# A nanobody against a Staphylococcus GAF domain-containing protein

The target is a GAF domain-containing protein from Staphylococcus.

Target sequence: MNSVVATGYFNYQAALEEIREEEQFDFAAIALPEDDSHSAVIKWRHASGNLNNRYQLIVLRPGKGLAGLVIRTGSRMIIDDVNTVLSPNDKLSYPIVLSESLTAMVAIPLWHDNRVYGALLLGQRNGRPLPEGSEEIRINHRLGSFRDEIN

Starting nanobody, with residues numbered sequentially along the chain: QVQLQESGGGLVQAGGSLRLSCAVSGSLSSKAALGWYRQAPGKQREFVASILGDGNTNYRDSVKGRFTISRDNAKNTVYLQMNSLKPEDTAVYYCNAEVLIDSEYFKFQSYWGQGTQVTVSS

Here is the predicted structure of the unmutated complex.
Amino acid sequence: MNSVVATGYFNYQAALEEIREEEQFDFAAIALPEDDSHSAVIKWRHASGNLNNRYQLIVLRPGKGLAGLVIRTGSRMIIDDVNTVLSPNDKLSYPIVLSESLTAMVAIPLWHDNRVYGALLLGQRNGRPLPEGSEEIRINHRLGSFRDEIN
Amino acid sequence: QVQLQESGGGLVQAGGSLRLSCAVSGSLSSKAALGWYRQAPGKQREFVASILGDGNTNYRDSVKGRFTISRDNAKNTVYLQMNSLKPEDTAVYYCNAEVLIDSEYFKFQSYWGQGTQVTVSS
Repeated sequence: MNSVVATGYFNYQAALEEIREEEQFDFAAIALPEDDSHSAVIKWRHASGNLNNRYQLIVLRPGKGLAGLVIRTGSRMIIDDVNTVLSPNDKLSYPIVLSESLTAMVAIPLWHDNRVYGALLLGQRNGRPLPEGSEEIRINHRLGSFRDEIN
Repeated sequence: QVQLQESGGGLVQAGGSLRLSCAVSGSLSSKAALGWYRQAPGKQREFVASILGDGNTNYRDSVKGRFTISRDNAKNTVYLQMNSLKPEDTAVYYCNAEVLIDSEYFKFQSYWGQGTQVTVSS
């Protein structure tokens, strides 16, 4: 069962692809919990620019991994240089980073009403830097009812 | 043992269509993430399309709108319908299965078919 917040009629895949192109990233993905419970596992439901299918198999317990941390804290995560910021052992905590060979990233909480229901990940490869202004990327209305801040 | 077997490749003129099939072993079909990749001479293997167990699909930008991935769970078969083919689609096409073998440390096992040649003449 998909998350109740992510309505089934909005084309999140197409919107994700547009955001990746507009913001000039190599990779983009959306993580959503399986249901509205606080114990729901988190899965990468949509991806664009992916190198392989492995993102489909990543299942994160609440508070775990990149998406779990962003959803729990409601705070953006910005990593300018994965190889400088994360040790090899730290990278094991973020399987999407390894499977997609990301070297830089921005992860943005997806708010609906007063709750974080997901995370948007934007990533770069091969040492390509985050585009200028990446810290200030706004979702606005590009992902259906989701916002990048509490209303 | 053979876990993935592709078929349906061949020679086709630009603008034509082909349908690739991948027979997947039953044990692998039930637990793997399935997709198609391709490799042109002198280039790296690249992702083409994938399909989730719920039917949600994902495509490489350059094939979107022209290729359709689908799955027949009863037959353990994955298909790639390729329409409006272009010479740049010429490649060996591989069926792929990814299995998560350790969920705590996110270790993956990849399975690949032998590949099927698709050649698009102008």

Both the structures and the binding changes described here come from a computational model that scores predicted interfaces; none of them has been measured.

## The CDR2 acid and the CDR3 leucine

The first variant joins D54E + L100G. In the starting design, which serves as the reference, D54 in CDR2 forms a salt bridge with the target's R45, and L100 in CDR3 packs against the target's L57. Together the mutations are predicted to impair binding. E54 makes no lasting contact with the target, and G100 only grazes L57. Elsewhere, Y37 and S110 each lose a hydrogen bond, to the target's N53 and R54, while S50 gains one to N53. Removing the leucine side chain probably costs hydrophobic contact, but the pair cannot be separated. The reference stays as it was.

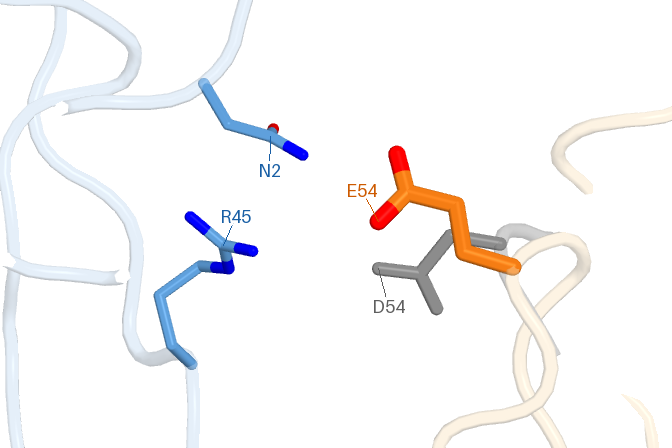
D54E in close-up, with the old side chain gray, the new one orange, and target residues N2 and R45 blue. In every panel, a dashed line is a polar contact in that particular model; the description keeps to bonds found in a majority of the models.

## The CDR1 position facing Q56 and L57

A33Y changes a single CDR1 residue. The alanine is small and packs against Q56 and L57 of the target. The variant is predicted to bind far worse than the reference, and the model finds no dependable placement for Y33, so there are no new contacts to interpret. Tyrosine is much larger than alanine, and the likely problem is a lack of room. A33 is kept.

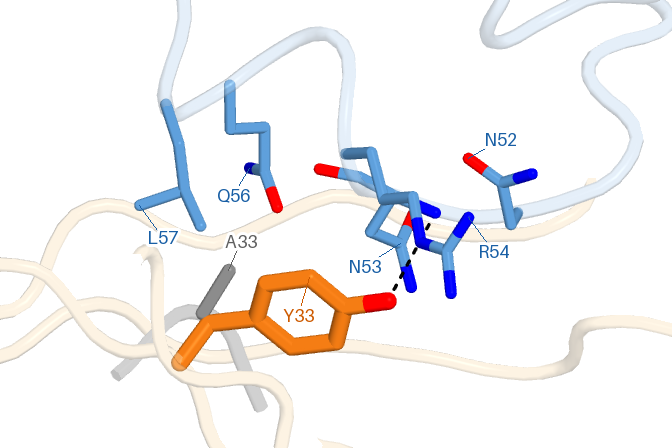
A33Y in close-up, with target residues N52, N53, R54, Q56 and L57.

## The CDR3 acid and its neighbours

The next variant carries E98N + V99G. E98 packs on the target's R54 and forms a salt bridge with it, while V99 next door makes only slight contact with L57. Binding is predicted to suffer heavily, and neither new residue is placed reliably. Asparagine has no charge with which to replace the salt bridge, which may contribute, though the added glycine could matter as much. Neither mutation is carried forward.

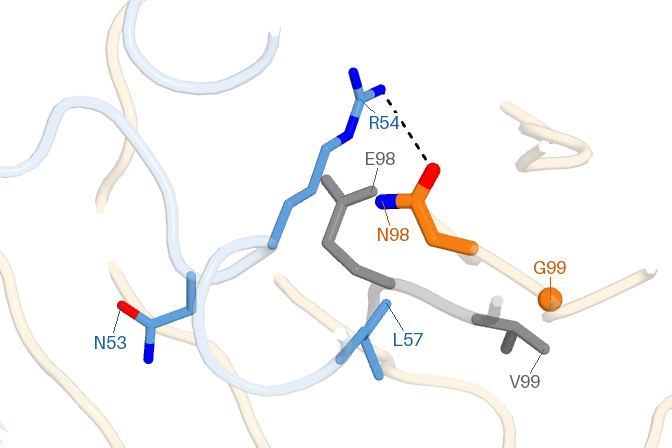
E98N and V99G in close-up, with target residues N53, R54 and L57.

L100F tests the nearby leucine on its own. As before, L100 in the reference packs against the target's L57. Phenylalanine keeps the hydrophobic character but is expected to hurt binding badly, and its position in the interface cannot be modelled with confidence. Since polarity barely changes, the larger aromatic ring is the likelier culprit. The leucine remains.

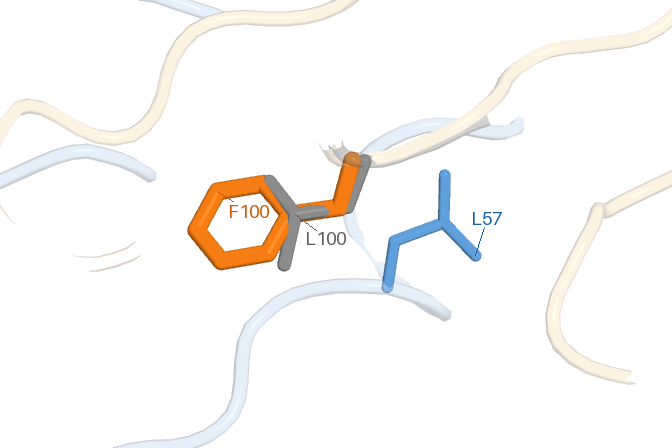
L100F in close-up, with target residue L57.

## CDR2 across from the target's polar residues

N58S + K107D pairs a CDR2 mutation with one in CDR3. N58 hydrogen-bonds to the target's Q13, N50 and Y55, and to the backbone of A47; K107 has no steady contact. This variant is predicted to be worse than the reference. S58 keeps the hydrogen bonds to N50 and Y55 and also packs on Y55, but the links to Q13 and A47 go. F47 and S50 now pack on the target's N53, whereas A33 loses its packing on Q56, Y37 a hydrogen bond to N53, and D54 its salt bridge with R45. D107 touches nothing steadily, so the contacts do not show which mutation does the harm. Both are set aside.

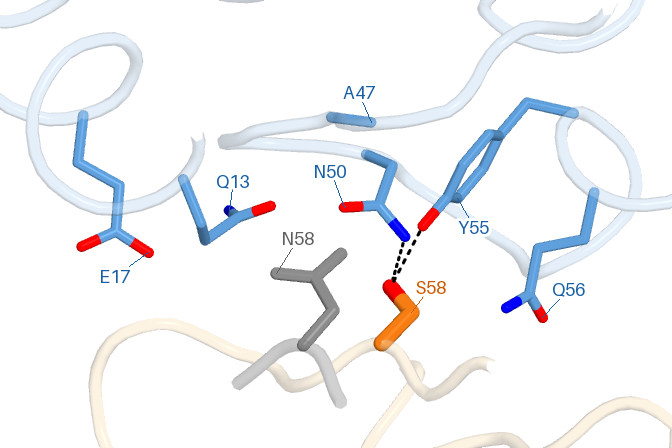
N58S in close-up, with target residues Q13, E17, A47, N50, Y55 and Q56.

In S50H, the CDR2 serine that hydrogen-bonds to the target's Q56 becomes histidine. The predicted loss is large, and the model cannot settle H50 into a trustworthy position. Histidine can also form hydrogen bonds, so its greater bulk is the more plausible difficulty. S50 stays in the reference.

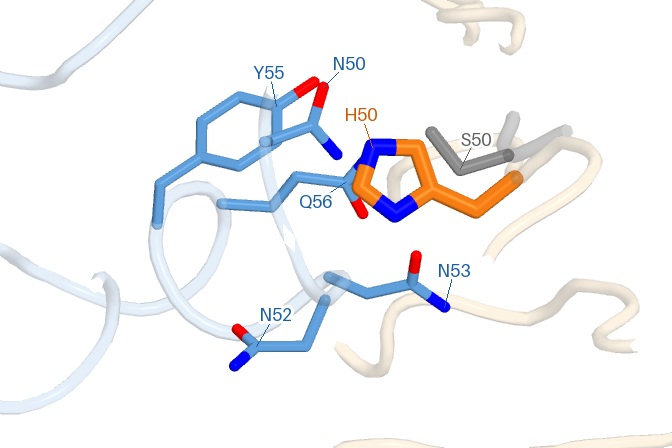
S50H laid onto the earlier design's pose, with target residues N50, N52, N53, Y55 and Q56.

L52K + D54F changes two CDR2 residues at once. L52 packs on the target's Q56, and D54 holds the salt bridge with R45. Predicted binding is about level with the reference. K52 still packs on Q56 and adds a hydrogen bond to its backbone; F54 finds no steady partner, so the salt bridge is gone. S50 also gains packing on the target's N53. The new lysine contact may offset the lost charge pairing, but the pair does not prove it. With no gain, neither mutation is adopted.

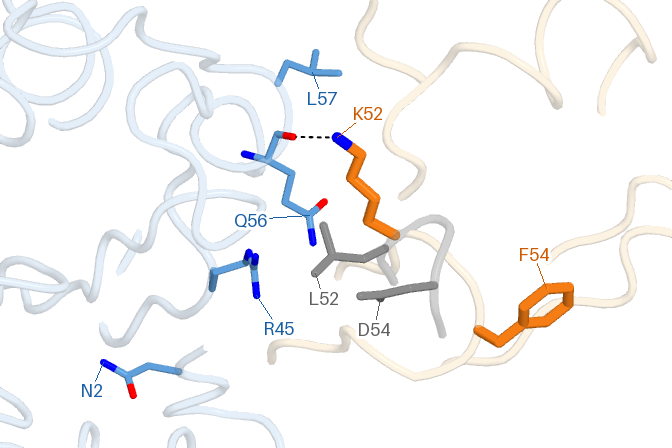
L52K and D54F in close-up, with target residues N2, R45, Q56 and L57.

## The CDR1 glycine and the ends of the contact surface

G35S + E98F combines a CDR1 mutation with one in CDR3. G35 lies close to the target's N53 with only marginal contact, and E98 provides the salt bridge to R54. The variant is predicted to be far worse, without a reliable pose for either new side chain. Phenylalanine removes the negative charge and adds bulk, while serine adds a side chain where there was none; either could be responsible. The reference is unchanged.

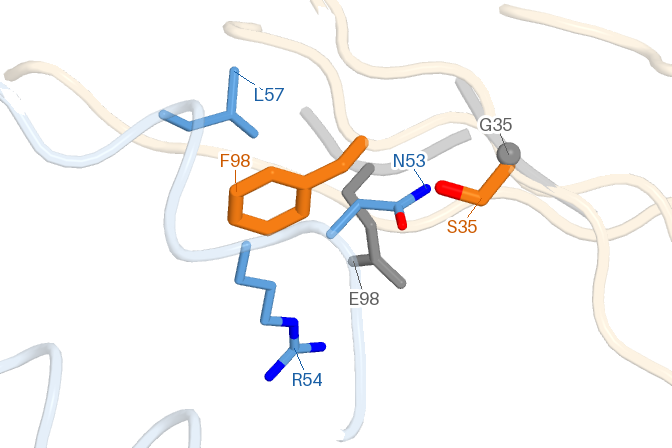
G35S and E98F laid onto the earlier design's pose, with target residues N53, R54 and L57.

The following variant is N56K + S110V. N56 in CDR2 just reaches the target's R45 and H46, and S110 in CDR3 hydrogen-bonds to R54. Again a large loss is predicted, and the modelled interface is too uncertain to assign contacts. Lysine brings a positive charge near R45, a plausible source of repulsion, but valine's share is unknown. Both original residues are retained.

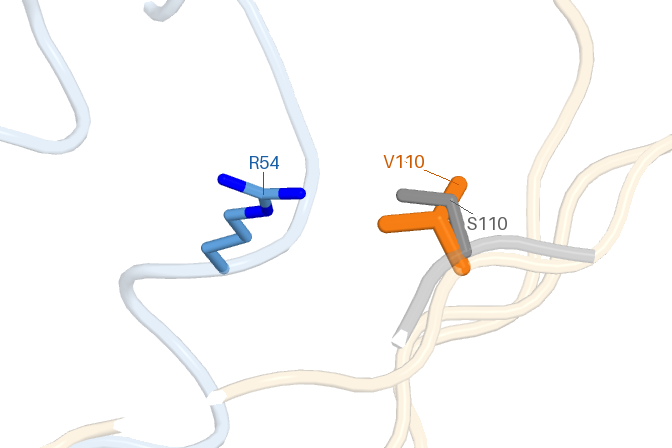
S110V laid onto the earlier design's pose, with target residue R54.

G35V isolates the glycine position. G35 makes its slight contact with the target's N53 without any side chain. Valine alone is expected to hurt binding severely, and no credible placement emerges for it. The simplest inference is that this spot has little space for a branched side chain. G35 is kept.

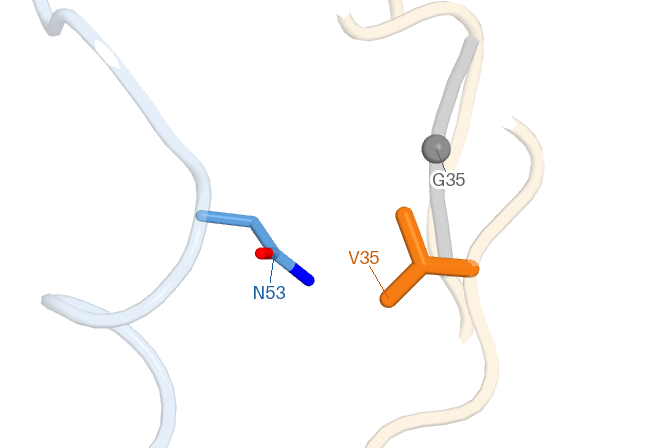
G35V in close-up, with target residue N53.

A33V + S110T revisits two positions. A33 packs on the target's Q56 and L57, and S110 hydrogen-bonds to R54. The predicted drop is large, with neither replacement confidently positioned. Both new side chains are bulkier than the old ones, which may be the shared problem, but the variant does not say which matters more. Neither is carried forward.

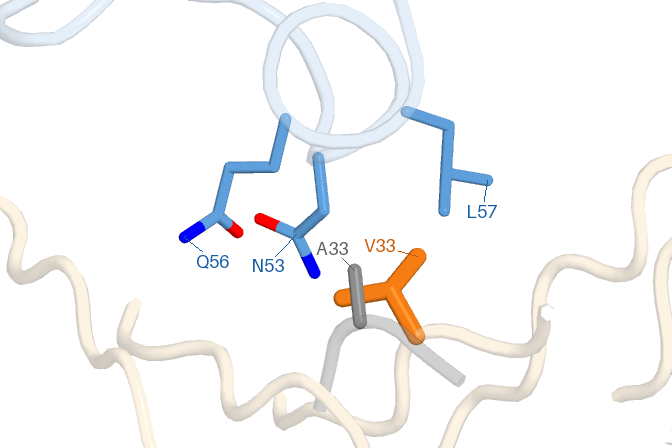
A33V in close-up, with target residues N53, Q56 and L57.

## CDR2 and the residue beside the CDR3 acid

N58S + V99T brings serine back to position 58 with a different partner. N58 has its hydrogen bonds to the target's Q13, N50, Y55 and the A47 backbone, and V99 brushes L57. This pair is predicted to improve binding, and both mutations enter the reference. S58 keeps hydrogen bonds to N50 and Y55 and packs on Y55, while T99 touches L57 as lightly as valine did. F47 shifts its packing from the target's N50 to N53, S50 also packs on N53, and E98 adds packing on L57. A33 loses its packing on Q56, and the salt bridge between D54 and R45 disappears, so the gain evidently does not depend on it. The contacts do not explain why this pair fares better than N58S + K107D.

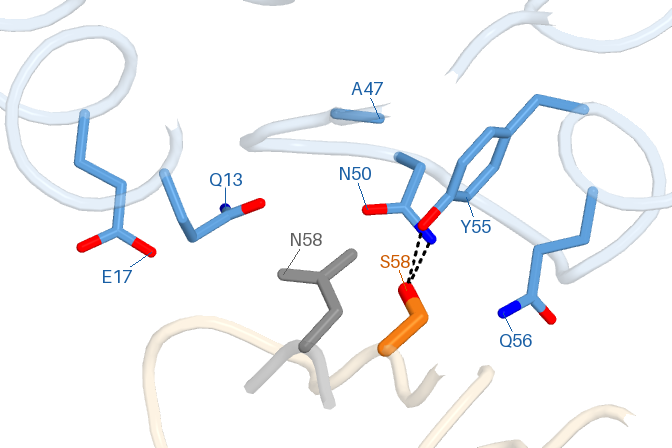
N58S in close-up, with target residues Q13, E17, A47, N50, Y55 and Q56.

G55D changes one residue of CDR2. G55 has no steady contact with the target. The variant is predicted to improve binding, so D55 joins S58 and T99 in the reference. D55 itself still touches nothing steadily, but its neighbour N56 now hydrogen-bonds to and packs on the target's Q56, and S50 gains a hydrogen bond to N53. The benefit therefore looks indirect, perhaps through a change in the loop, although the contacts cannot confirm this.

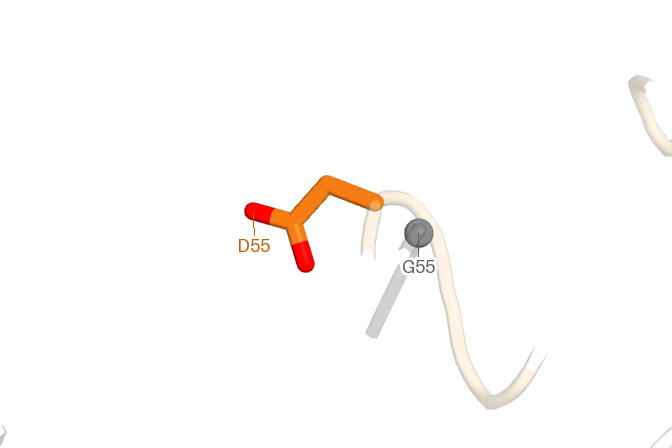
G55D in close-up, with no target residue close enough to be drawn.

## The CDR3 acid and the small CDR1 residue

E98L tests the CDR3 acid alone. In the current reference, E98 packs on the target's R54 and L57 and keeps its salt bridge with R54. Predicted binding hardly moves. L98 gives up the charge pairing but packs on N53, R54 and L57. L52 gains contact with L57, A33 loses its packing on N53 and L57, and Y37 exchanges a hydrogen bond to the N53 backbone for one to its side chain. Greater hydrophobic contact probably compensates for the missing charge. E98 remains.

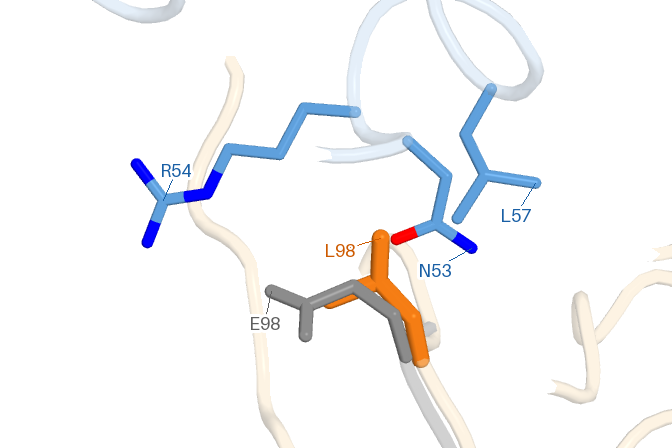
E98L in close-up, with target residues N53, R54 and L57.

A33S + I51L alters CDR1 and CDR2 together. A33 packs on the target's N53 and L57, and I51 makes slight contact with Q56. The pair is predicted to improve binding, and both mutations are carried forward. S33 keeps that packing and adds hydrogen bonds to N53 and Q56, whereas L51 touches Q56 no more than isoleucine did. Y37 gains a hydrogen bond to N53 as S50 loses one. A small polar side chain seems well suited to position 33, but L51 may also contribute.

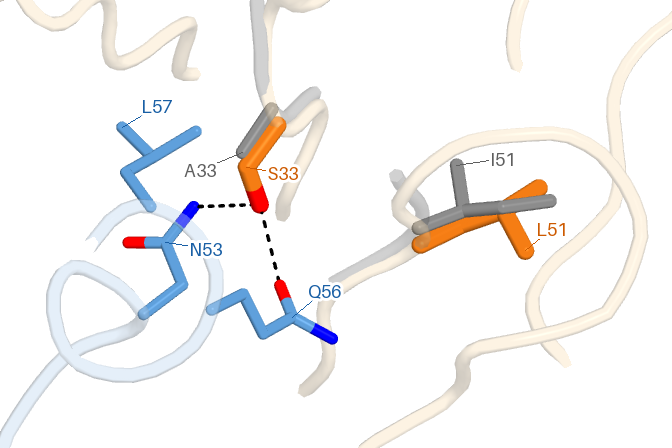
A33S and I51L in close-up, with target residues N53, Q56 and L57.

## The CDR2 serine and the CDR3 phenylalanine

S50G + F106L trims two contact residues. S50 packs on the target's N53 and hydrogen-bonds to Q56; F106 packs on L60 and P95. The variant is predicted to impair binding. G50 has only slight contact with N53 and Q56, and L106 packs on P95 and the target's L98 but no longer on L60. Y37 and N96 also lose their hydrogen bonds to N53. Glycine has no side chain to replace serine's hydrogen bond, a likely part of the loss, though F106L may add to it. Neither mutation is kept.

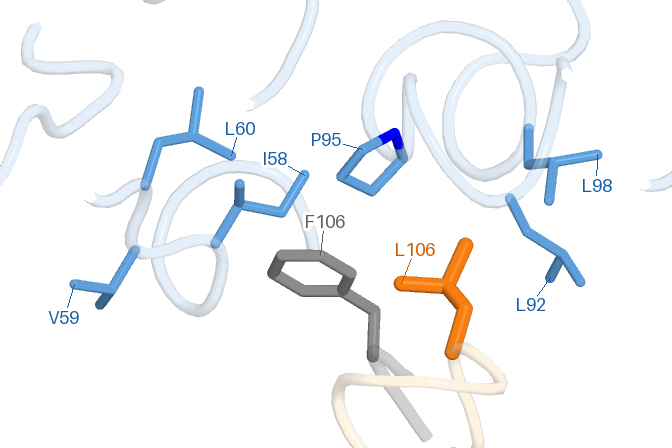
F106L in close-up, with target residues I58, V59, L60, L92, P95 and L98.

## The resulting design

The best design is therefore the reference with A33S, I51L, G55D, N58S and V99T. It is predicted to bind far better than the starting nanobody.

Final nanobody: QVQLQESGGGLVQAGGSLRLSCAVSGSLSSKASLGWYRQAPGKQREFVASLLGDDNTSYRDSVKGRFTISRDNAKNTVYLQMNSLKPEDTAVYYCNAETLIDSEYFKFQSYWGQGTQVTVSS

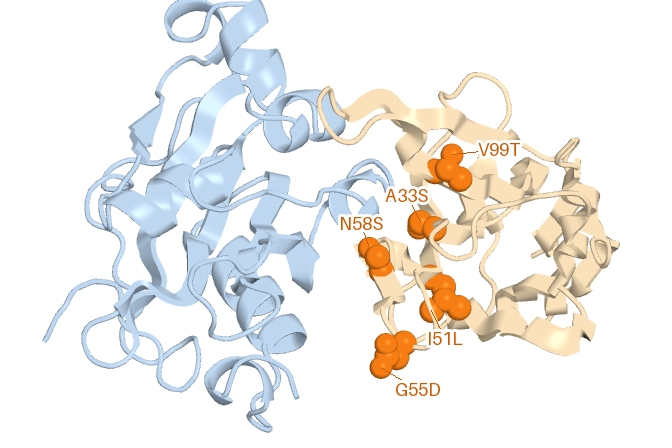
The whole final complex, with the target pale blue, the binder pale orange, and side chains that differ from the start as orange spheres.

## What this target wants from a binder

The predictions favor small side chains where CDR1 and CDR2 meet the target's N53 and Q56. At position 33, serine looks best, tyrosine is strongly disfavored, and valine fared badly alongside S110T. Position 35 favors glycine. Position 50 favors serine: histidine is too costly, and glycine did poorly alongside F106L.

In CDR3, L100 suits the hydrophobic patch at the target's L57, and a larger aromatic ring there is best avoided. Position 98 can use either an acid, paired with the target's R54, or leucine, which relies on packing. Asparagine and phenylalanine fared badly there, but only in pairs. F106 and S110 are sensible to keep, since every variant that changed them lost ground, though always with a second mutation.

Elsewhere in CDR2, aspartate at 55 is favored on its own evidence, despite making no direct contact. Serine at 58 works with T99 but not with D107, so its own effect remains open. The D54 salt bridge to the target's R45 appears dispensable.

Y37, F47, D61, K64, N96 and F108 were never varied. Their modelled contacts argue for keeping them: polar groups for the target's N53, aromatic rings for the stretch from L51 to L57, and opposite charges for the target's R20 and E17.